Engineer: How does a small helical protein grip a surface where greasy side chains lie among charged ones? That is the problem posed by the DUF5680 domain-containing protein from Candidatus Dojkabacteria.

The target: MDNMTLKNFIFEASTNTYASEDKNIRVKQSDSSTTIEYEKDDWKYHDNYFGGEPFGGREVVFYKEKPVWMMVYYGAVVVNEIVPDELYTVLTKALRSSTVDMPYRGPKELVDGEFRYVNELQGEVDNFSGEERIYKGDTLLYVAKYIGGLLDKS

The starting binder: MTVSERAKFLMDAIAFPKAMPLADYAAKKLEEKLREEGRDEEAEELRELFEAFEDGEDGGFQRIYEFLEELASQ

This is the structural model for those sequences.
């Protein structure tokens, strides 16, 4: 398994729209979580998460039915007095602008009016962690943290 | 945010896997906004369409997406 091929699949699974019913399967589970799955050839992507604000969950990639990679995440608005609506549209724009080099969340930076999204990633696909933040001016509004890497590399 | 802007937000949340955790929140806020504007029939239709989408009903995504496109165009 090649690290670039893995990153390409993560990117494809992350950016492939739900409009293609053949490629994405979303199911609300009885425990109030949601699963999203995407398959192509020998590769499968599985995501399971809870909530919306805050939210948290995990992604797993399978190659030939074997789990090979995962990521866990948790995100929250960190201010009390602001309705988060415009913050979430900026977050969605950032997630749509991800790149194969940073496929886990959004790009290193995106500016949209008064809002600034930043994403600080440490490490590589085999063992990484990162944090995304959204500011309005100098005020931090939102933080999400993620960590992951390869599973059972032998 | 207007009804149109909230509809666009929900469309993005249900269309992209990474944004999907925002879908429940986005749907709730759009429903609340519709009811605040006295658009109760549309709010109820949204609820039914979102439930069908969540349950994985055949065509559920296309039906809610088309409904949201109409709201977003206003």
């Amino acid at each position: 398994m090649d690290n670039m091929t893995l990153k390409n699949f993560i990117f494809e699974a992350s950016t492939n729209t739900y409009a293609s019913e053949d490629k994405n399967i979303r199911v609300k589970q009885s425990d109030s979580s949601t699963t999203i799955e995407y398959e192509k050839d020998d590769w499968k992507y599985h995501d399971n998460y809870f909530g919306g604000e805050p939210f948290g969950g995990r992604e797993v990639v399978f190659y030939k039915e074997k789990p090979v990679w995962m990521m866990v995440y948790y995100g929250a608005v960190v201010v009390n007095e602001i309705v988060p609506d415009e913050l979430y549209t900026v977050l969605t724009k950032a997630l749509r602008s991800s790149t194969v080099d940073m496929p886990y969340r959004g790009p290193k930076e995106l500016v949209d009016g008064e809002f600034r999204y930043v994403n600080e990633l440490q490490g590589e696909v085999d063992n990484f962690s990162g944090e995304e933040r959204i500011y309005k001016g100098d005020t931090l509004l939102y933080v999400a943290k993620y960590i992951g890497g390869l599973l059972d590399k032998s | 945010m207007t009804v149109s802007e909230r509809a666009k937000f929900l469309m993005d949340a249900i269309a992209f896997p990474k944004a999907m955790p925002l879908a429940d929140y986005a749907a709730k806020k759009l429903e609340e906004k519709l009811r605040e504007e006295g658009r109760d029939e549309e709010a109820e239709e949204l609820r039914e369409l979102f439930e069908a989408f969540e349950d994985g009903e055949d065509g559920g995504f296309q039906r809610i997406y088309e409904f949201l496109e109409e709201l977003a165009s206003q």

Analyst: It must cover nonpolar patches without stranding charges away from water. The site spans helices, strands and loops, with the target's Tyr49 and Tyr88 offering rings and its Arg26, Glu59 and Asp85 offering charges. Every structure and binding verdict here comes from computation, not experiment.

Engineer: Take the starting binder as the running best. What follows from mutating its proline 17 to methionine, lysine 18 to leucine and tyrosine 25 to serine?

Analyst: Decline, predicted to be steep. The variant has no reliable placement. Leucine cannot reproduce Lys18's salt bridge to target Glu59, and serine lacks the ring Tyr25 lays on target Tyr88, but neither can be singled out.

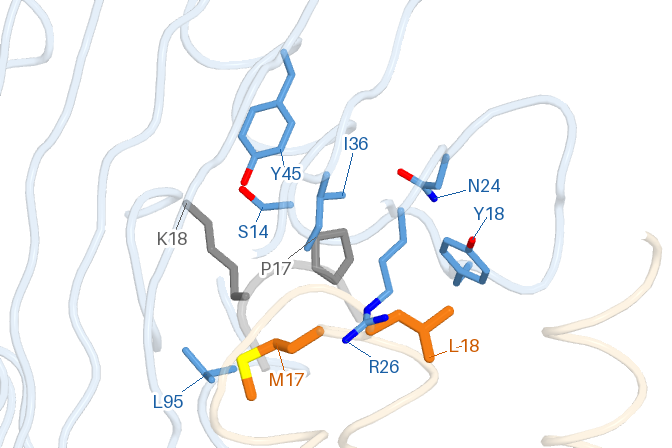
Lysine 18 to leucine and proline 17 to methionine, overlaid on the earlier pose near target Ser14, Ile36 and Leu95, with old side chains gray, new ones orange and target residues blue. In every panel, a dashed line is a polar contact in that particular model; the text follows the consensus of the predictions, so the two can differ.

Engineer: Would a variant with phenylalanine 16 to serine, methionine 20 to glutamine and glutamine 62 to serine bind better or worse?

Analyst: Better, in the prediction, so it becomes the running best. Gln20 keeps methionine's packing on target Ile36 and Tyr49, while its amide hydrogen-bonds to target Arg26. Ser16 bonds to the backbone of target Ser14, and Ser62 to target Asp22. These polar partnerships plausibly share the credit.

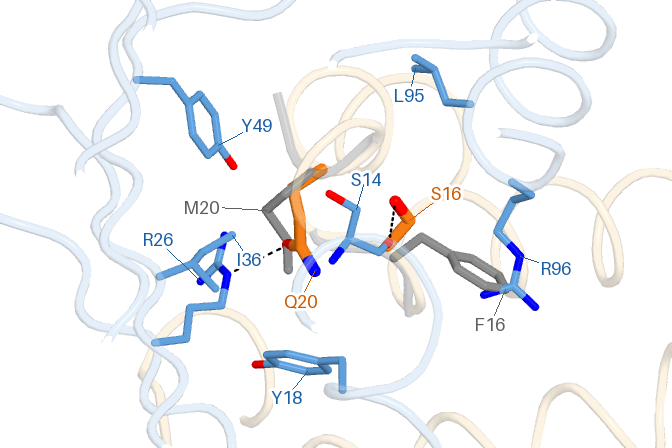
Methionine 20 to glutamine and phenylalanine 16 to serine, near target Ser14, Arg26, Ile36 and Tyr49.

Engineer: Do methionine 1 to isoleucine, glutamate 54 to arginine and phenylalanine 61 to tyrosine hurt or help?

Analyst: They hurt predicted binding badly, leaving no trustworthy pose. Met1 had rested on target Asp85, and Phe61 on target Tyr18. Glu54 had bonded to target Arg26 through the backbone, so arginine there may meet charge repulsion.

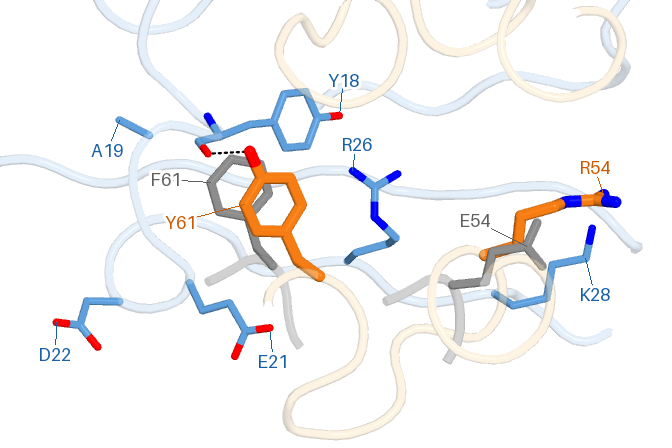
Phenylalanine 61 to tyrosine and glutamate 54 to arginine, near target Tyr18, Arg26 and Lys28.

Engineer: A verdict on aspartate 12 to asparagine, tyrosine 25 to tryptophan and glutamate 54 to arginine?

Analyst: Decline, computed as large, with the docking unresolved. Asparagine removes the charge that pairs with target Arg96, tryptophan removes the hydroxyl available to target Asp85, and Arg54 is again a suspect.

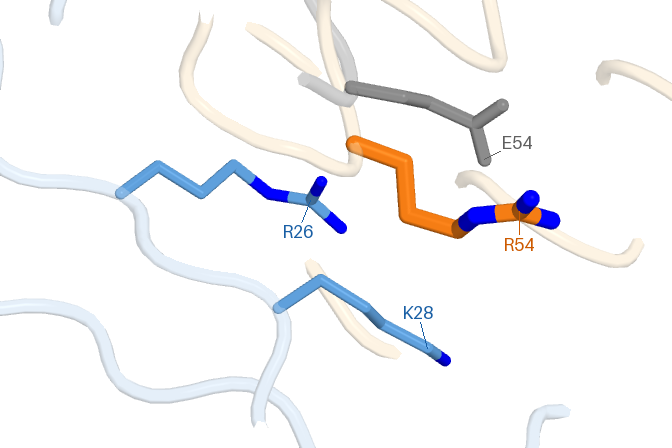
Glutamate 54 to arginine, beside target Arg26 and Lys28.

Engineer: I'm deciding whether to order proline 17, lysine 18 and glutamine 20 all to phenylalanine. Better or worse?

Analyst: Much worse, as modelled. The rings find surface, with Phe17 reaching target Ile25 and Tyr38, and Phe18 target Pro103. But the salt bridge to target Glu59 and Gln20's hydrogen bond to target Arg26 disappear. Extra nonpolar contact apparently does not compensate.

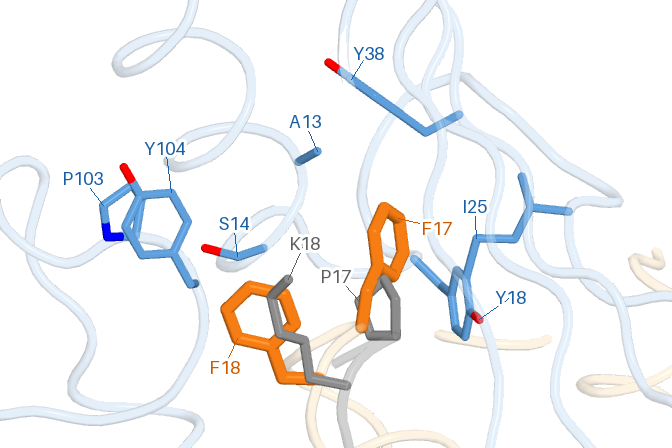
Lysine 18 and proline 17 to phenylalanine, near target Ser14, Ile25, Tyr38 and Pro103.

Engineer: Do glutamine 20 to methionine, phenylalanine 53 to tyrosine and glutamate 54 to tyrosine hurt or help?

Analyst: They hurt, by the prediction. Met20 preserves the packing but cannot replace the amide's bond to target Arg26. Tyr53 leans on that arginine as phenylalanine did, while Tyr54 bonds instead to target Lys28 and Thr34. Weaker polar engagement of the arginine may contribute.

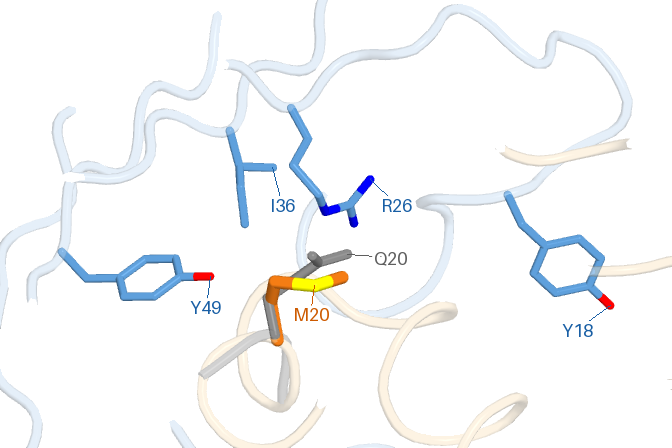
Glutamine 20 to methionine, among target Arg26, Ile36 and Tyr49.

Engineer: Lysine 18 to glycine with phenylalanine 53 to glycine?

Analyst: Decline is the forecast. Gly18 offers only a backbone bond to target Arg105, where lysine reached target Ser14, Glu59 and Leu95. Gly53 hardly meets target Arg26. The binder shifts, and its first helix loses contact with target Thr89 and Thr92.

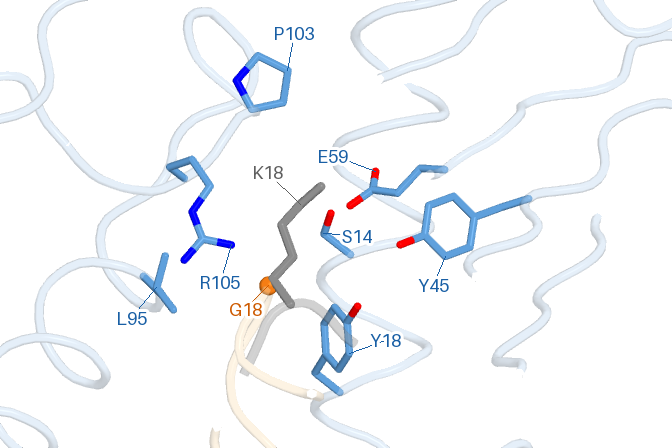
Lysine 18 to glycine, near target Ser14, Glu59, Leu95 and Arg105.

Engineer: Is binding better or worse with arginine 6 to tyrosine, phenylalanine 9 to leucine and glutamate 54 to aspartate?

Analyst: Better; predicted binding improves, and all three mutations carry forward. Tyr6 replaces a salt bridge to target Asp85 with a hydrogen bond and packing. The smaller Leu9 keeps contact with target Tyr88. Asp54 forms a salt bridge with target Arg26 and pairs backbones with target Lys28, suggesting the shorter acid fits this basic strand.

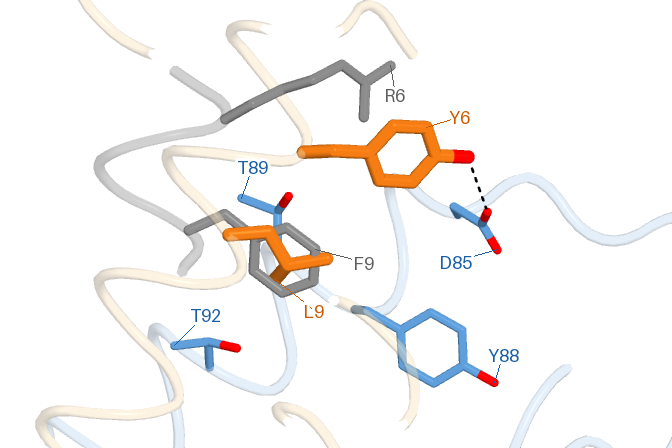
Phenylalanine 9 to leucine and arginine 6 to tyrosine, near target Asp85, Tyr88 and Thr92.

Engineer: Do alanine 15 to serine, lysine 18 to arginine and aspartate 54 to glycine hurt or help?

Analyst: They are expected to hurt. Ser15 stays peripheral. Arg18 retains the salt bridge to target Glu59 and adds hydrogen bonds, though it leaves target Leu95. Gly54 keeps the backbone pairing but loses the salt bridge to target Arg26, one possible cost.

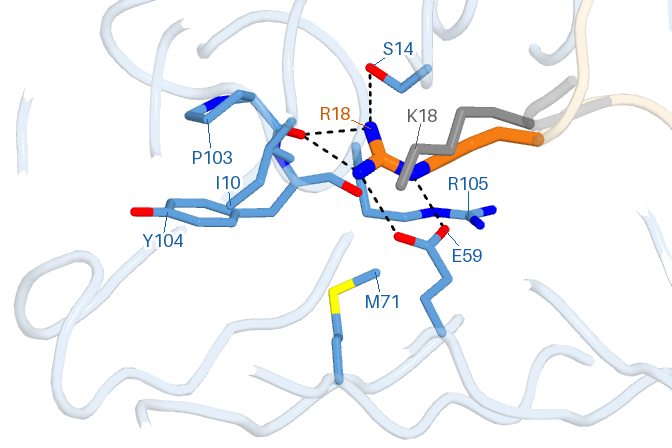
Lysine 18 to arginine, near target Ser14, Glu59, Pro103 and Tyr104.

Engineer: Your word for alanine 13 to glutamate, proline 17 to glutamate and aspartate 24 to valine?

Analyst: Decline, a severe one in the model, which cannot place the binder convincingly. Valine forfeits Asp24's polar links to target Arg26 and Tyr49. Glutamate replaces a rigid proline that sat against target Ser14, perhaps loosening the binder's loop.

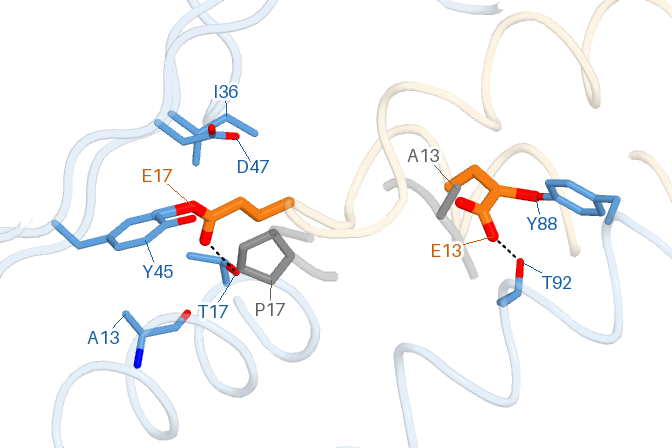
Proline 17 and alanine 13 to glutamate, near target Ile36, Tyr45, Asp47 and Thr92.

Engineer: Should I expect better or worse from glutamine 20 to threonine, leucine 22 to arginine and aspartate 58 to proline?

Analyst: Far worse predicted binding. Thr20 reproduces glutamine's contacts, and position 58 has no lasting target partner either way. Arg22 pushes a charge among target Phe55, Tyr88 and Leu91, where shedding water is probably costly, although the proline could also strain the binder.

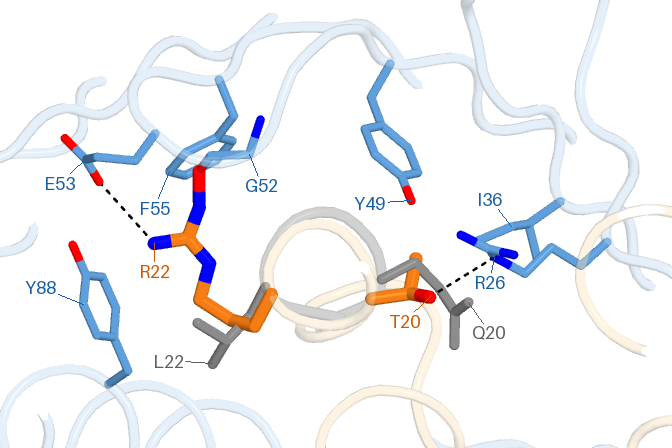
Leucine 22 to arginine and glutamine 20 to threonine, near target Arg26, Tyr49, Phe55 and Tyr88.

Engineer: Do glutamine 20 to methionine, aspartate 24 to asparagine and aspartate 54 to asparagine hurt or help?

Analyst: Neither; predicted binding is about level, and the running best stays. Both aspartates' salt bridges to target Arg26 go, but Asn54 hydrogen-bonds to it, Asn24 finds the backbone of target Gly51, and Met20 still packs. The binder's Lys18 swaps target Glu59 for Ser98 and Pro103. Hydrogen bonds can seemingly stand in for these salt bridges.

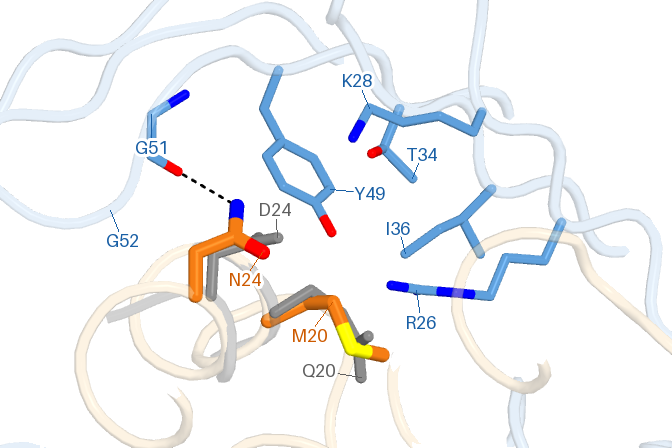
Glutamine 20 to methionine and aspartate 24 to asparagine, near target Arg26, Tyr49 and Gly51.

Engineer: A verdict on aspartate 12 to tyrosine, alanine 19 to phenylalanine and tyrosine 25 to arginine?

Analyst: Decline, predicted to be sharp. Tyr12 drops the salt bridge to target Arg96, and Phe19 adds bulk against the same helix. Arg25 gains a salt bridge to target Asp85 but loses tyrosine's packing on target Gly52 and Glu53. Matching a charge may not replace a well-seated ring.

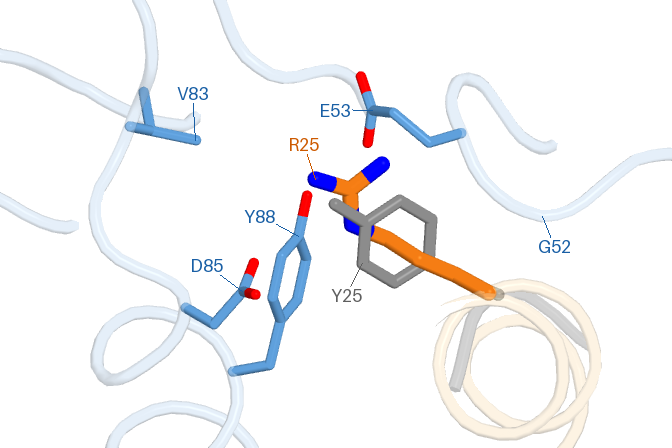
Tyrosine 25 to arginine, among target Gly52, Glu53, Asp85 and Tyr88.

Engineer: If I order leucine 22 to tyrosine, phenylalanine 50 to arginine and glutamate 57 to lysine, is that better or worse?

Analyst: Much worse, computationally. Tyr22 reaches target Phe55 and Leu91 and hydrogen-bonds to target Arg105 and Tyr142, while Arg50 and Lys57 make no sustained target contact. The new contacts don't explain the drop; losing Phe50 might disturb the binder's own packing.

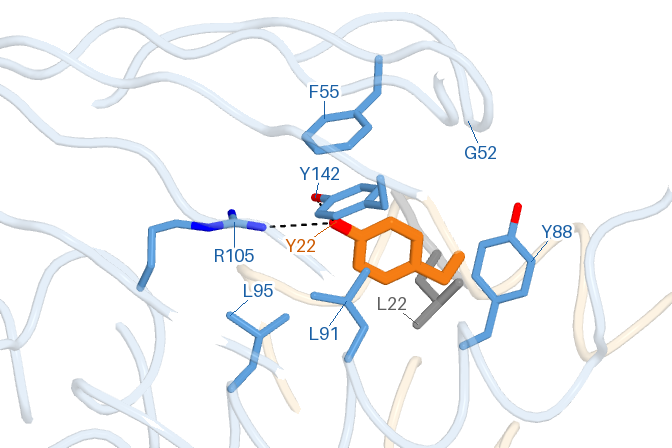
Leucine 22 to tyrosine, near target Phe55, Tyr88, Arg105 and Tyr142.

Engineer: Do tyrosine 6 to asparagine, lysine 18 to leucine and aspartate 54 to tryptophan hurt or help?

Analyst: They hurt heavily in the prediction. Asn6 lets go of target Asp85. Leu18 still touches target Ser14 and Leu95 but offers target Glu59 no partner. Trp54 merely rests on target Lys28. Polar anchors vanish across the site together.

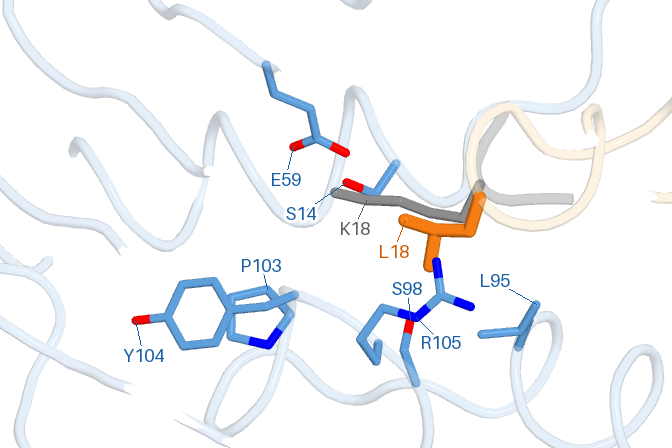
Lysine 18 to leucine, near target Ser14, Glu59, Leu95 and Arg105.

Engineer: Leucine 22 to serine, tyrosine 25 to phenylalanine and aspartate 54 to glutamate?

Analyst: Decline, modelled as large. Ser22 abandons target Tyr88, and Phe25 stays on it but lacks the hydroxyl for target Asp85. Glu54 pairs with target Lys28 instead of Arg26. The binder slides, perhaps because its second helix is less firmly anchored.

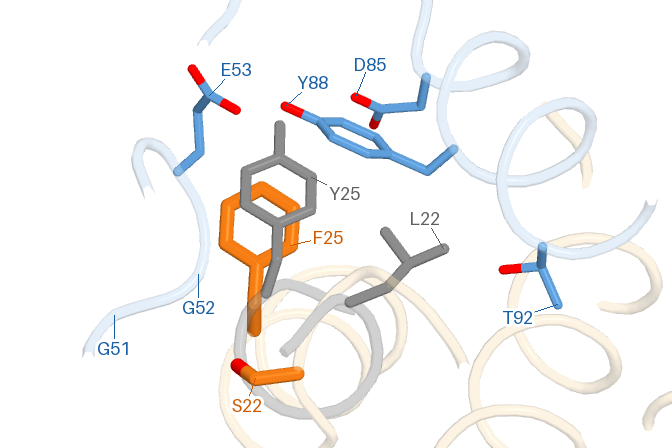
Tyrosine 25 to phenylalanine and leucine 22 to serine, near target Gly52, Asp85 and Tyr88.

Engineer: Better or worse with alanine 19 to valine and glutamine 20 to arginine?

Analyst: Far worse by prediction, with no dependable arrangement of the complex. Ala19 had only grazed target Leu95. Gln20 had hydrogen-bonded to target Arg26, so arginine there could set like charges side by side.

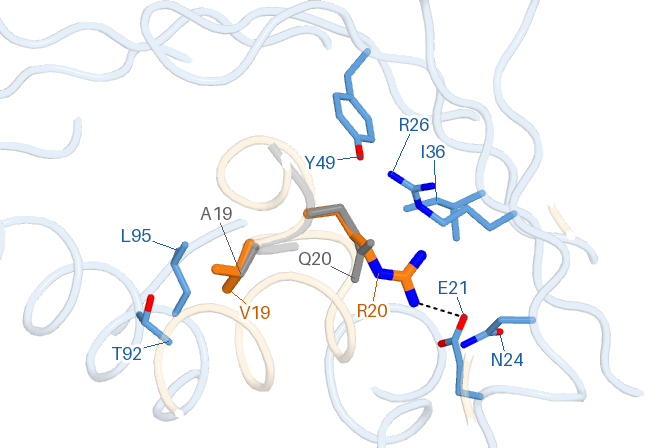
Glutamine 20 to arginine and alanine 19 to valine, near target Arg26, Tyr49 and Leu95.

Engineer: Do alanine 13 to glutamine and lysine 29 to arginine hurt or help?

Analyst: They help predicted binding, and both are kept. Gln13 hydrogen-bonds and packs against target Thr92, which alanine scarcely reached. Arg29 preserves lysine's salt bridge to target Asp85 and adds packing. The binder's Leu9 also gains target Thr89 and Thr92, suggesting a closer fit along that helix.

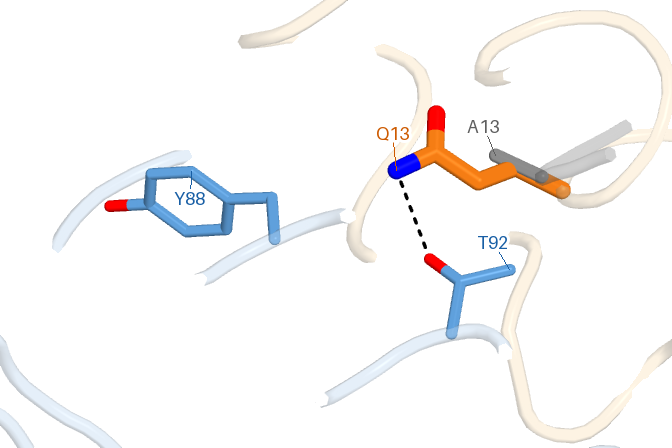
Alanine 13 to glutamine, near target Tyr88 and Thr92.

Engineer: Which design comes out best overall?

Analyst: That one, with a confidently modelled interface and much better predicted binding than the start. It carries Tyr6, Leu9, Gln13, Ser16, Gln20, Arg29, Asp54 and Ser62.

Its sequence: MTVSEYAKLLMDQIASPKAQPLADYAAKRLEEKLREEGRDEEAEELRELFEAFDDGEDGGFSRIYEFLEELASQ

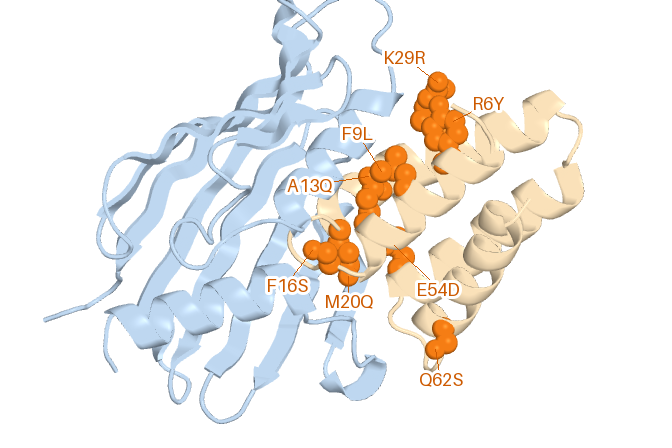
The whole final complex, with the target pale blue, the binder pale orange and side chains that differ from the start as orange spheres.

Engineer: So what does this target want from a binder?

Analyst: The predictions favor compact nonpolar packing edged with well-placed polar groups, though grouped mutations make each preference an inference. Binder Leu9 and Leu22 cover the patch around target Phe55, Tyr88 and Leu91, with Tyr25 supplying both ring and hydroxyl. Target Asp85 takes Tyr6, Tyr25 and Arg29, Thr92 takes Gln13, and Arg96 takes Asp12.

At target Arg26, the predictions favor glutamine at binder position 20 and aspartate at 54, although a variant with methionine and asparagine there holds level. Keep binder Lys18, since every variant replacing it fares worse, even with arginine.

Avoid positive charge at binder positions 20, 22 and 54, replacing Pro17, Leu22 or Tyr25, and trading polar partnerships for hydrophobic bulk.